Scientist: One glutamate of the target, the YqzH-like protein from Bacillaceae, meets three heavy-chain residues of this antibody Fv at once.

The target is: MKNLQDAFYNWLSIKVVSNARPNDKAAQETLAYFDAVLKEDYHVEKILQIEEKEDLYYVHYMHQGEKKSMRFPKELVDFMLQAIEKEPHKYPIIE

The starting binder is: VH: QVQLQQSGPELVKPGASVKISCKASGYTFTSYYISWVKQRPGEGPEWIGRIDPGNGSTSSTGKFKDKATLTADKSSNTAYIHLSSLTSEDSAVYFCARLAPGQPLDYWGQGTTLTVSS VL: DIQMTQSPASLSASVGEAVTITCRLSENFLNIIAWYQQKQGKSPQLLVYRIFRRAEGVPSRFSGSGSGTQFSLKINSLQPEDFGTYYCQHGPLALLTFGGGTKLEIK

Predicted complex (target, then binder):
């Protein structure tokens, strides 16, 4: 695993899905899974902000008592939401 | 101790229906989903779907949407799978398994063998 | 759709050997990976979840690893009770998919 970067990529991908589907319990549970991965496995203390600039997402977070950031191409992160939107019958909203 | 106890084996004819039970004990029934898994001989497990026993909400794969109906009875701590319009392709072992939100299947029932024979 | 390929399909090994079983996703997607052991005639049992965390009571000779698209289960110093079939599982968005399995046999 690319460790923390891969964990943030997964977290951000599902965060985008959960934001687009606020009533989807399956998306909420999947997001909670990666919240736990970031906190428990990688000791991320807090997610401060997600910032969008140009074709990138920036995730600002607290780690080891310091403010840090990572950036990801929107095309990669948004792939999951786009896949769900192409085949919504395979991914029903579960309330 | 967490236990999932399933009903006994079933031998049925094509076109019939069957209801398999999964009685939970040793934990708060409404705090965990129950999933159902199909496994034909010599094959890997195949996930059917899940039920939230607290509110009755279900989710299943498209393959099983018209084949399986999942229910739960909070008063008896029992989940059920109802399989309809049975064919030989439905012959398998059916497992129930406990699923915490966002977690894997941590406790499994012993399985119920269904044989559909003409 | 995300495809999941488990390898090898079967494996022969002796008690005391180490083995590695691999599960690969067709895309770098949500990395929700668990591993199960199934003895003949029994239900699957959870071994590893969240890629590398051992379930309660699972011996330390079992270890999970992986990132991106490839995940592995390693069994160090095989014991007689370790022979059986192993399955990986991918489970994003409450949609659980199992790998095709690896049958581990005594050489």
């Amino acid at each position: 695993m690319k460790n923390l970067q891969d964990a943030f990529y997964n977290w951000l991908s599902i965060k985008v899905v959960s934001n687009a589907r606020p009533n989807d319990k399956a998306a909420q549970e999947t997001l909670a899974y990666f919240d736990a991965v970031l906190k428990e496995d990688y000791h991320v203390e807090k997610i401060l902000q997600i910032e969008e600039k140009e074709d990138l997402y920036y995730v600002h977070y607290m780690h080891q008592g310091e403010k840090k950031s990572m950036r990801f191409p929107k095309e990669l992160v948004d792939f999951m939401l786009q896949a769900i939107e192409k085949e919504p019958h395979k991914y029903p909203i579960i309330e | 101790q967490v236990q999932l106890q399933q009903s006994g084996p079933e031998l049925v004819k094509p076109g019939a229906s069957v209801k398999i039970s999964c009685k939970a004990s040793g934990y708060t029934f409404t705090s965990y989903y129950i999933s159902w898994v199909k496994q034909r001989p010599g094959e890997g497990p195949e996930w059917i779907g899940r039920i939230d026993p607290g509110n009755g909400s279900t989710s299943s794969t498209g393959k099983f949407k018209d084949k399986a109906t999942l229910t739960a009875d909070k008063s008896s701590n029992t989940a059920y799978i109802h399989l309809s319009s049975l064919t030989s392709e439905d012959s398998a072992v059916y497992f129930c398994a406990r699923l915490a939100p966002g977690q894997p299947l941590d406790y499994w029932g012993q399985g119920t063998t269904l044989t559909v024979s003409s | 759709d995300i495809q999941m390929t488990q390898s090898p399909a079967s494996l022969s090994a002796s008690v005391g050997e180490a083995v590695t079983i691999t599960c690969r996703l067709s895309e770098n997607f949500l990395n929700i990976i668990a591993w199960y052991q199934q003895k003949q005639g029994k239900s699957p049992q959870l071994l590893v979840y969240r890629i590398f965390r051992r379930a309660e009571g699972v011996p330390s000779r079992f270890s999970g690893s992986g990132s991106g698209t490839q995940f592995s289960l390693k069994i160090n110093s095989l014991q007689p009770e370790d022979f059986g079939t192993y399955y990986c599982q991918h489970g994003p968005l409450a949609l659980l998919t199992f790998g095709g399995g690896t049958k581990l046999e005594i050489k």

Numbering sequentially along each chain, how do they fit together?

Colleague: That glutamate is E29, met by heavy-chain Y33, R50 and P101. The light chain covers the target's hydrophobic I14, Y33, F34, M80 and Y91, and pairs arginines with its E40 and D41. Every structure and binding outcome here is computed, not measured.

Scientist: What does light-chain N31D, in CDR-L1, do?

Colleague: The mutant comes out far behind the starting baseline in the prediction. The asparagine rests against target N10 and hydrogen-bonds to it through its own backbone. The mutant cannot be placed reliably, so its contacts offer no explanation.

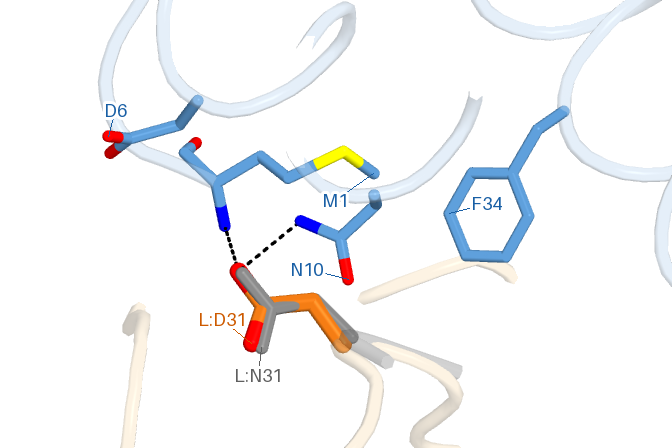
Light-chain N31D is shown with the old side chain gray, the new one orange, and target M1, D6, N10 and F34 blue. Each close-up shows one of several predicted models, with close polar atoms joined by dashes; the description keeps to bonds found in a majority of the models.

Scientist: And light-chain N28T, in the same loop?

Colleague: It is predicted to bind much worse. The asparagine only grazes target Y9, and no dependable binding arrangement emerges with threonine, leaving the cause unclear.

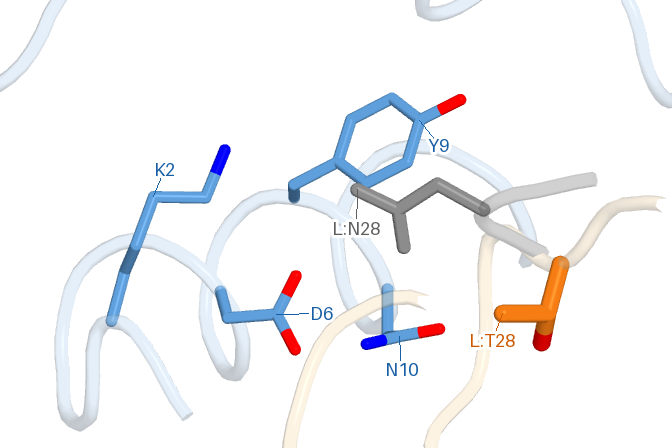
Light-chain N28T is overlaid on the earlier pose, near target K2, D6, Y9 and N10.

Scientist: What about heavy-chain S57K, in CDR-H2?

Colleague: It outperforms in silico and becomes the baseline. Serine brushes target I94 and E95, while lysine brushes only E95. Attraction to that terminal glutamate may help, though no salt bridge appears.

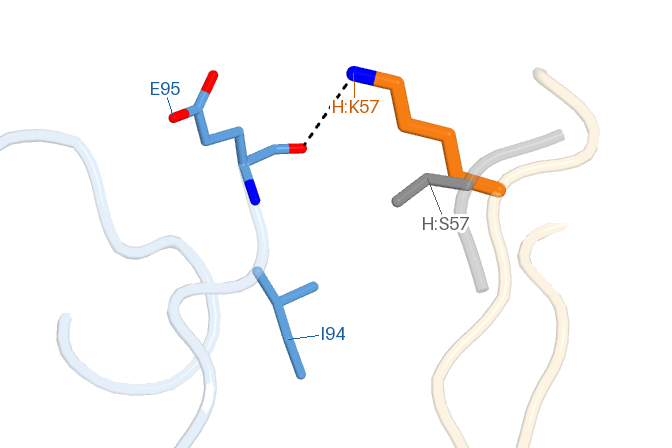
Heavy-chain S57K appears beside target I94 and E95.

Scientist: How do heavy-chain Y33T and G102T, in CDR-H1 and CDR-H3, fare together?

Colleague: They are expected to reduce affinity sharply. Tyrosine packs against target E29 and hydrogen-bonds to it, whereas threonine hardly reaches it, and heavy-chain P101 loses its packing there too. Heavy-chain position 102 stays marginal. A looser hold on E29 is plausible, but neither change is isolated.

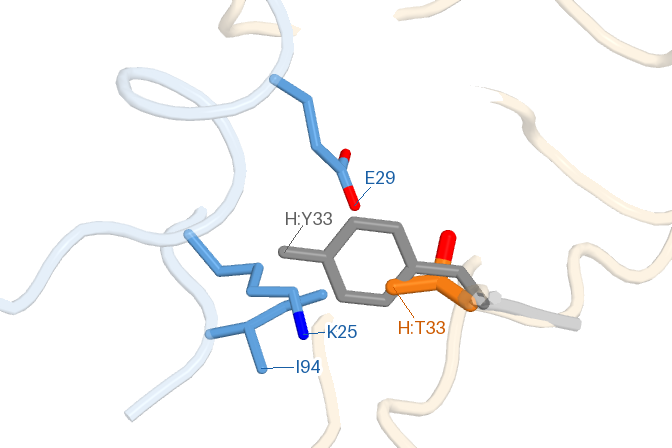
Heavy-chain Y33T is shown with target K25, E29 and I94, the old binder overlaid on the new pose.

Scientist: And light-chain R50Q with F52R, in CDR-L2?

Colleague: This mutant underperforms badly in silico. Glutamine still touches target Y33, but loses arginine's salt bridges to E40 and D41 and its hydrogen bond to the A36 backbone. The new arginine only skims target D41, where phenylalanine packs. Relocating the positive charge apparently fails to replace those interactions.

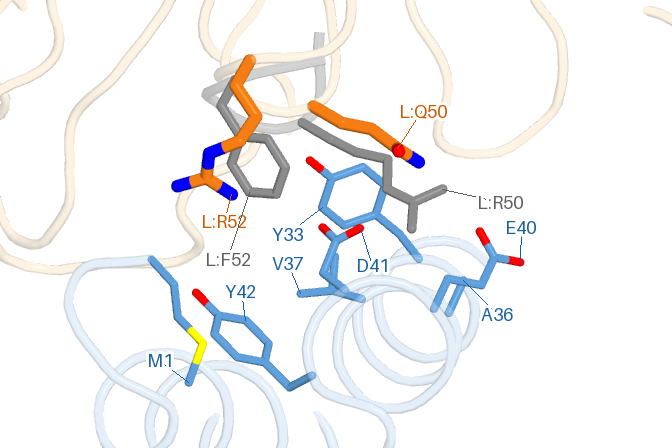
Light-chain R50Q and F52R appear with target Y33, A36, E40 and D41.

Scientist: What of heavy-chain G102Q?

Colleague: It is predicted to bind worse. Glutamine lies against target Y33, which glycine scarcely meets, but light-chain L93 loses its backbone hydrogen bond to target T30, and light-chain L95 leaves target Y91. The added bulk may shift the fit.

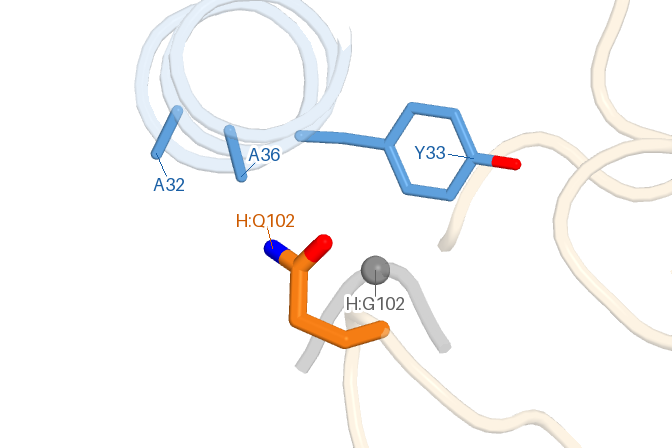
Heavy-chain G102Q is shown with target A32, Y33 and A36, the old binder overlaid on the new pose.

Scientist: And light-chain L95V, in CDR-L3?

Colleague: That comes out behind in the prediction. Leucine reaches target Y91, while valine, probably too short, makes no lasting contact. The hydrogen bond to target T30 also disappears.

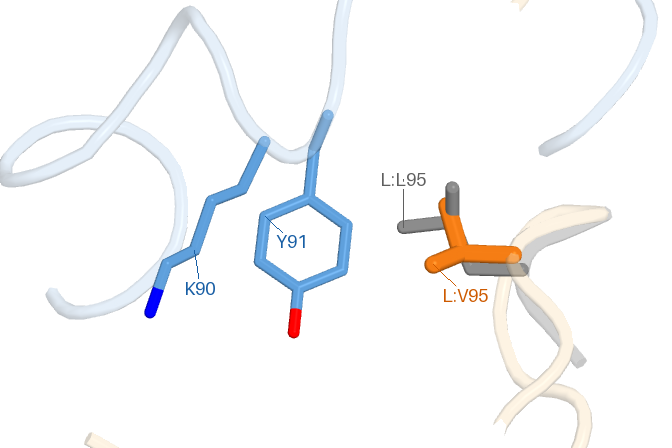
Light-chain L95V appears with target K90 and Y91.

Scientist: What happens with light-chain F29M and P92L, in CDR-L1 and CDR-L3?

Colleague: The pair is expected to enhance affinity, and both join the baseline. Methionine keeps phenylalanine's contacts with target F79 and M80 and adds A83. Proline merely grazes target T30, whereas leucine settles against M80 and Y91. Fuller hydrophobic packing seems to outweigh losing the T30 hydrogen bond, though neither change can take sole credit.

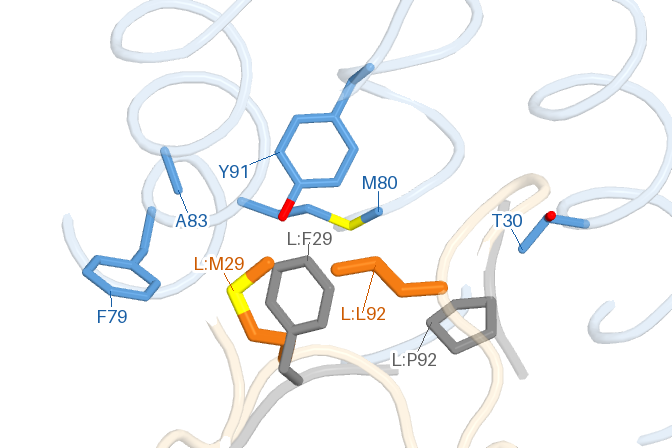
Light-chain F29M and P92L are shown with target T30, F79, M80, A83 and Y91.

Scientist: How about light-chain N28V?

Colleague: It is expected to be a weaker binder. Valine engages target Y9 more than asparagine does, but light-chain contacts with target F79, D41 and M80 drop away. Valine and threonine both branch near the backbone, which may distort this loop.

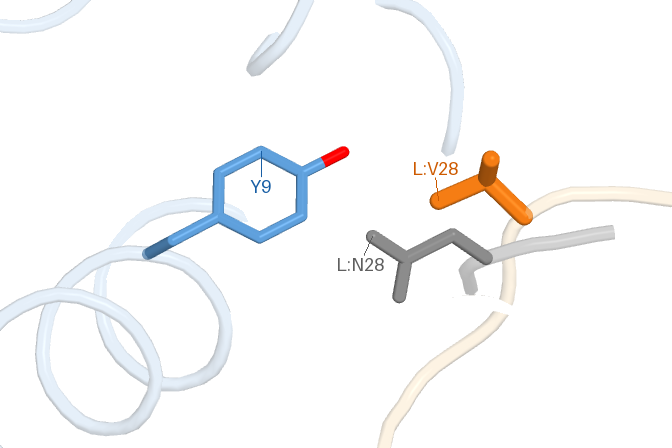
Light-chain N28V appears beside target Y9.

Scientist: And heavy-chain P101R with light-chain A94M, in the two CDR3 loops?

Colleague: The mutant underperforms in silico. Arginine gives up proline's packing against target E29, while methionine, reaching beyond alanine, presses on A26 and E29. Salt bridges from heavy-chain R50 to target E29 and heavy-chain D52 to target K25 vanish, perhaps through crowding.

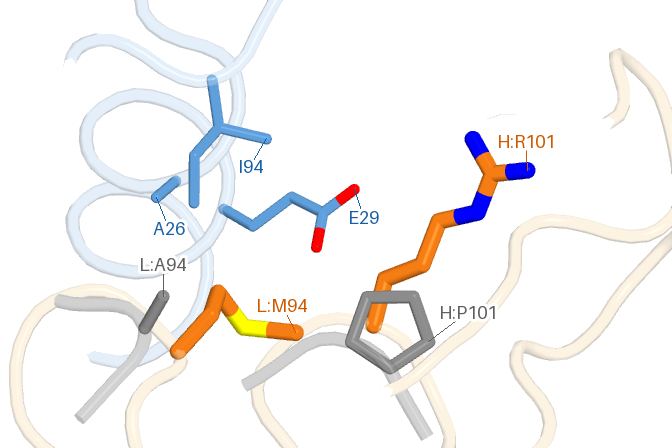
Light-chain A94M and heavy-chain P101R are shown with target A26, E29 and I94.

Scientist: What about heavy-chain R50S, in CDR-H2, with light-chain F52L?

Colleague: Together they are predicted to bind far worse. The arginine's salt bridge to target E29 and the phenylalanine's packing against target D41 both go, and neither replacement holds a contact. Either loss could be responsible.

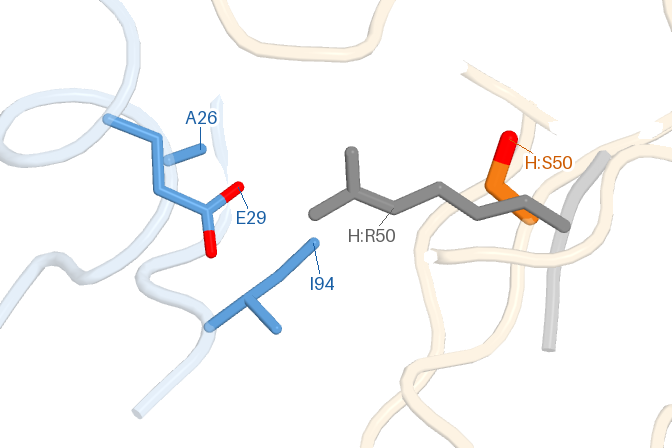
Heavy-chain R50S appears with target A26, E29 and I94.

Scientist: What does light-chain N31D do on the present baseline?

Colleague: Here it comes out ahead in the prediction and is carried forward. Aspartate keeps asparagine's contacts with target N10, and adds packing against target M1 and a hydrogen bond to its backbone. Light-chain D1 loses both a salt bridge to target K90 and an unfavorable approach to target E87. An acid may suit the target's amino terminus, but apparently only with the intervening changes in place.

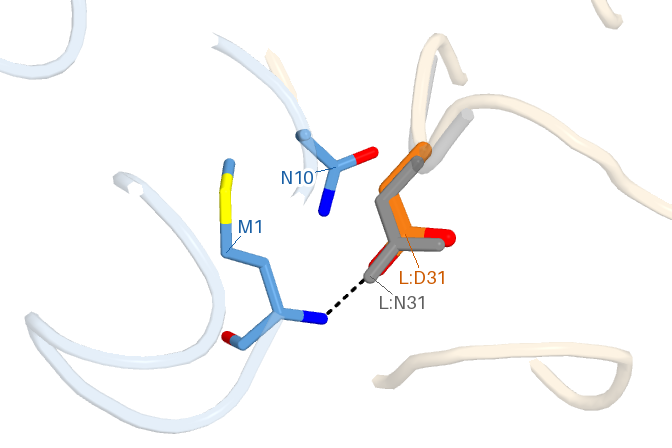
Light-chain N31D is shown with target M1 and N10.

Scientist: And light-chain R50D with L93T?

Colleague: That mutant is expected to be a much weaker binder, and its placement is uncertain. In the baseline, arginine bridges to target E40 and D41, and leucine nestles among target A26, A27, M80 and Y91. Charge repulsion and lost hydrophobic packing could both contribute.

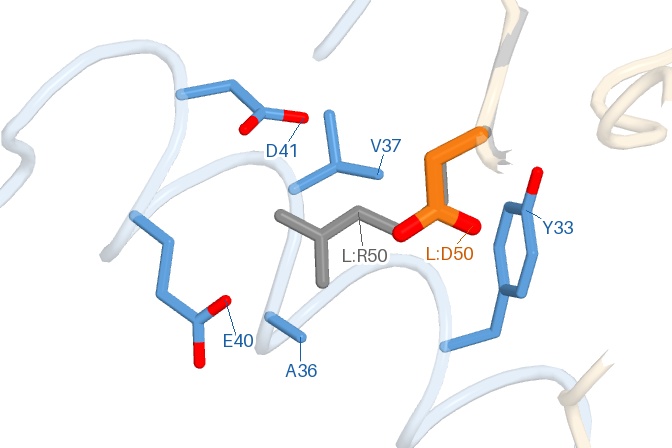
Light-chain R50D is overlaid on the earlier pose, near target Y33, A36, V37, E40 and D41.

Scientist: How does light-chain D31T fare?

Colleague: It falls far behind in the prediction. Threonine hydrogen-bonds to target N10 but lacks aspartate's hold on target M1, which light-chain I51 also releases. That suggests the terminal contact matters.

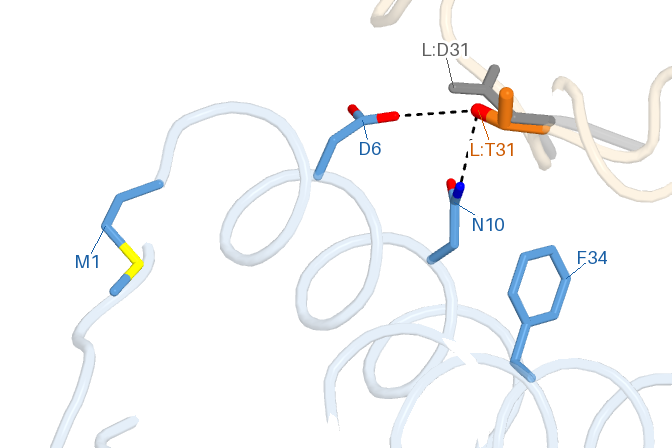
Light-chain D31T appears with target M1, D6, N10 and F34.

Scientist: What of heavy-chain D52S, in CDR-H2, with light-chain I32L, in CDR-L1?

Colleague: They are expected to reduce affinity greatly. Serine drops the salt bridge to target K25. Leucine, like isoleucine, contacts target Y33 and F34, but light-chain R50 loses target A36 and E40. The altered shape may displace that arginine, though the two effects cannot be separated.

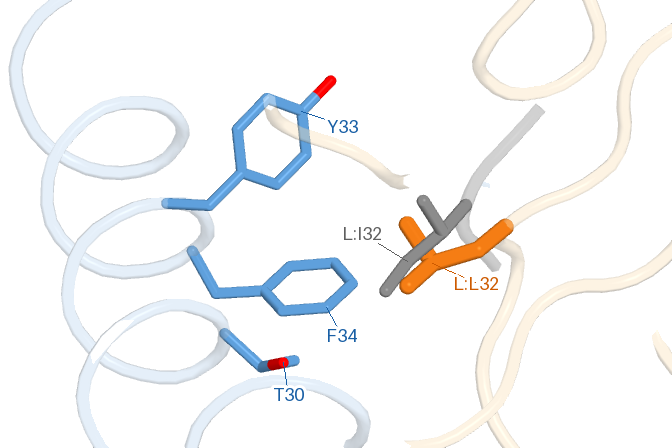
Light-chain I32L is shown with target T30, Y33 and F34.

Scientist: And light-chain D31S with I51V, the latter in CDR-L2?

Colleague: The combination is predicted to bind worse. Serine retains only the backbone hydrogen bond to target N10, and valine just grazes target M1, where isoleucine packs. Both plausibly loosen the hold on that terminus.

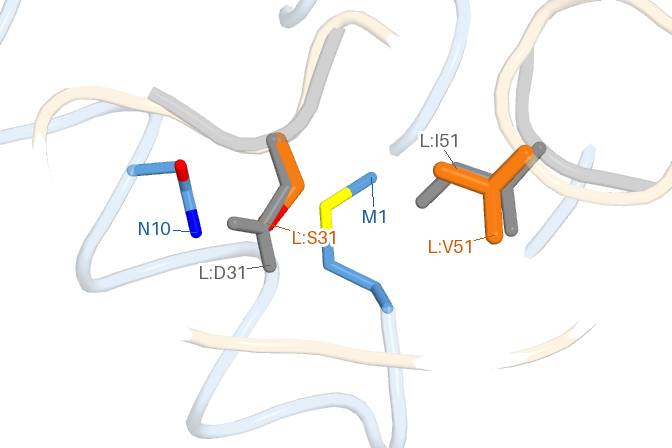
Light-chain D31S and I51V appear with target M1 and N10.

Scientist: What about heavy-chain D52N?

Colleague: It comes out about level in the prediction, so the baseline keeps aspartate. Asparagine loses the salt bridge to target K25 without replacing it, suggesting that bridge is dispensable.

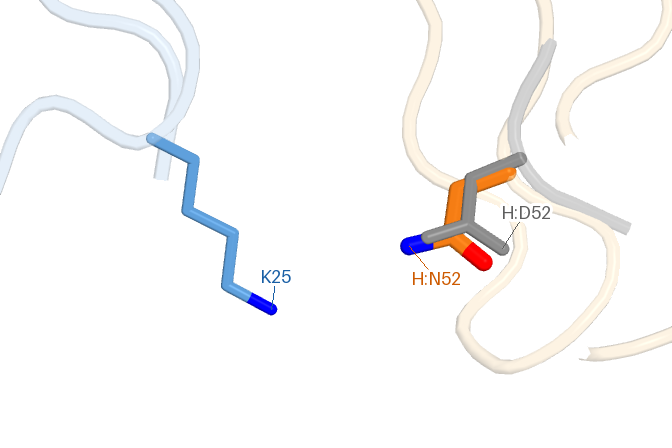
Heavy-chain D52N is shown beside target K25.

Scientist: And light-chain D31R?

Colleague: It underperforms heavily in silico. Arginine keeps target N10 and gains a salt bridge to target D6, but loses target M1, as do light-chain G66 and S67. The new bridge apparently cannot compensate.

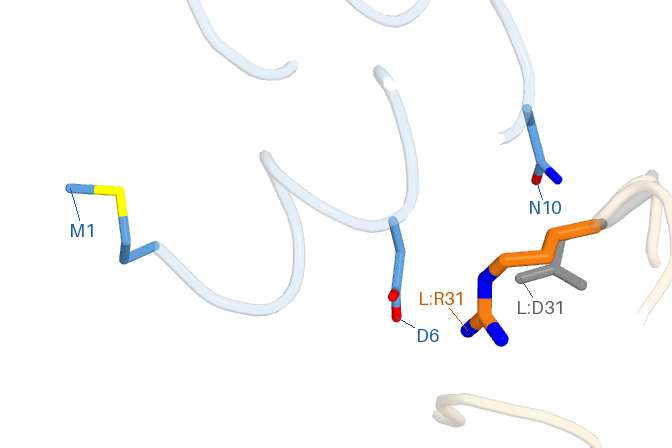
Light-chain D31R appears with target M1, D6 and N10.

Scientist: Which design is best overall?

Colleague: The one carrying heavy-chain S57K and light-chain F29M, N31D and P92L. It is predicted to bind far better than the start, with a confidently modelled interface.

Its sequence is: VH: QVQLQQSGPELVKPGASVKISCKASGYTFTSYYISWVKQRPGEGPEWIGRIDPGNGKTSSTGKFKDKATLTADKSSNTAYIHLSSLTSEDSAVYFCARLAPGQPLDYWGQGTTLTVSS VL: DIQMTQSPASLSASVGEAVTITCRLSENMLDIIAWYQQKQGKSPQLLVYRIFRRAEGVPSRFSGSGSGTQFSLKINSLQPEDFGTYYCQHGLLALLTFGGGTKLEIK

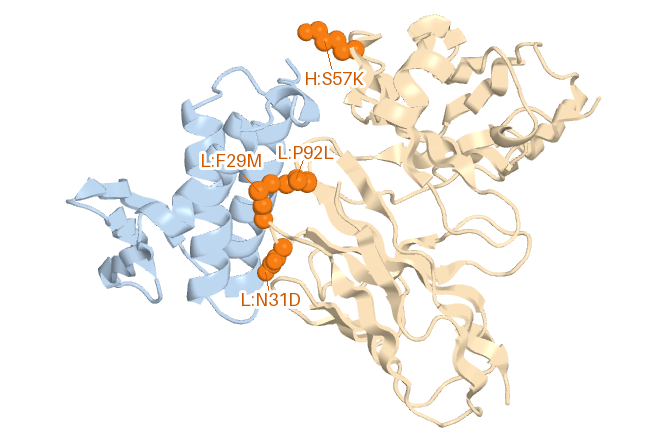
The final complex shows the target pale blue and the binder pale orange, with side chains that differ from the start as orange spheres.

Scientist: So what does this target want from a binder?

Colleague: The predictions favor a hydrophobic center flanked by polar anchors. Light-chain M29, L30, I32 and L93 supply nonpolar side chains for the surface around target F34, M80 and Y91. Heavy-chain Y33, R50 and P101 give target E29 a hydrogen bond, a positive charge and packing, while light-chain R50 and R53 complement the acidic patch at target E40 and D41. With the other retained changes present, light-chain position 31 favors aspartate, which reaches target M1.

The predictions disfavor mutants that remove the arginine at position 50 of either chain, put threonine or valine at light-chain 28, shorten light-chain L95, or add bulk at heavy-chain G102. A new contact should be weighed against those lost elsewhere, and a change judged on the baseline that will carry it.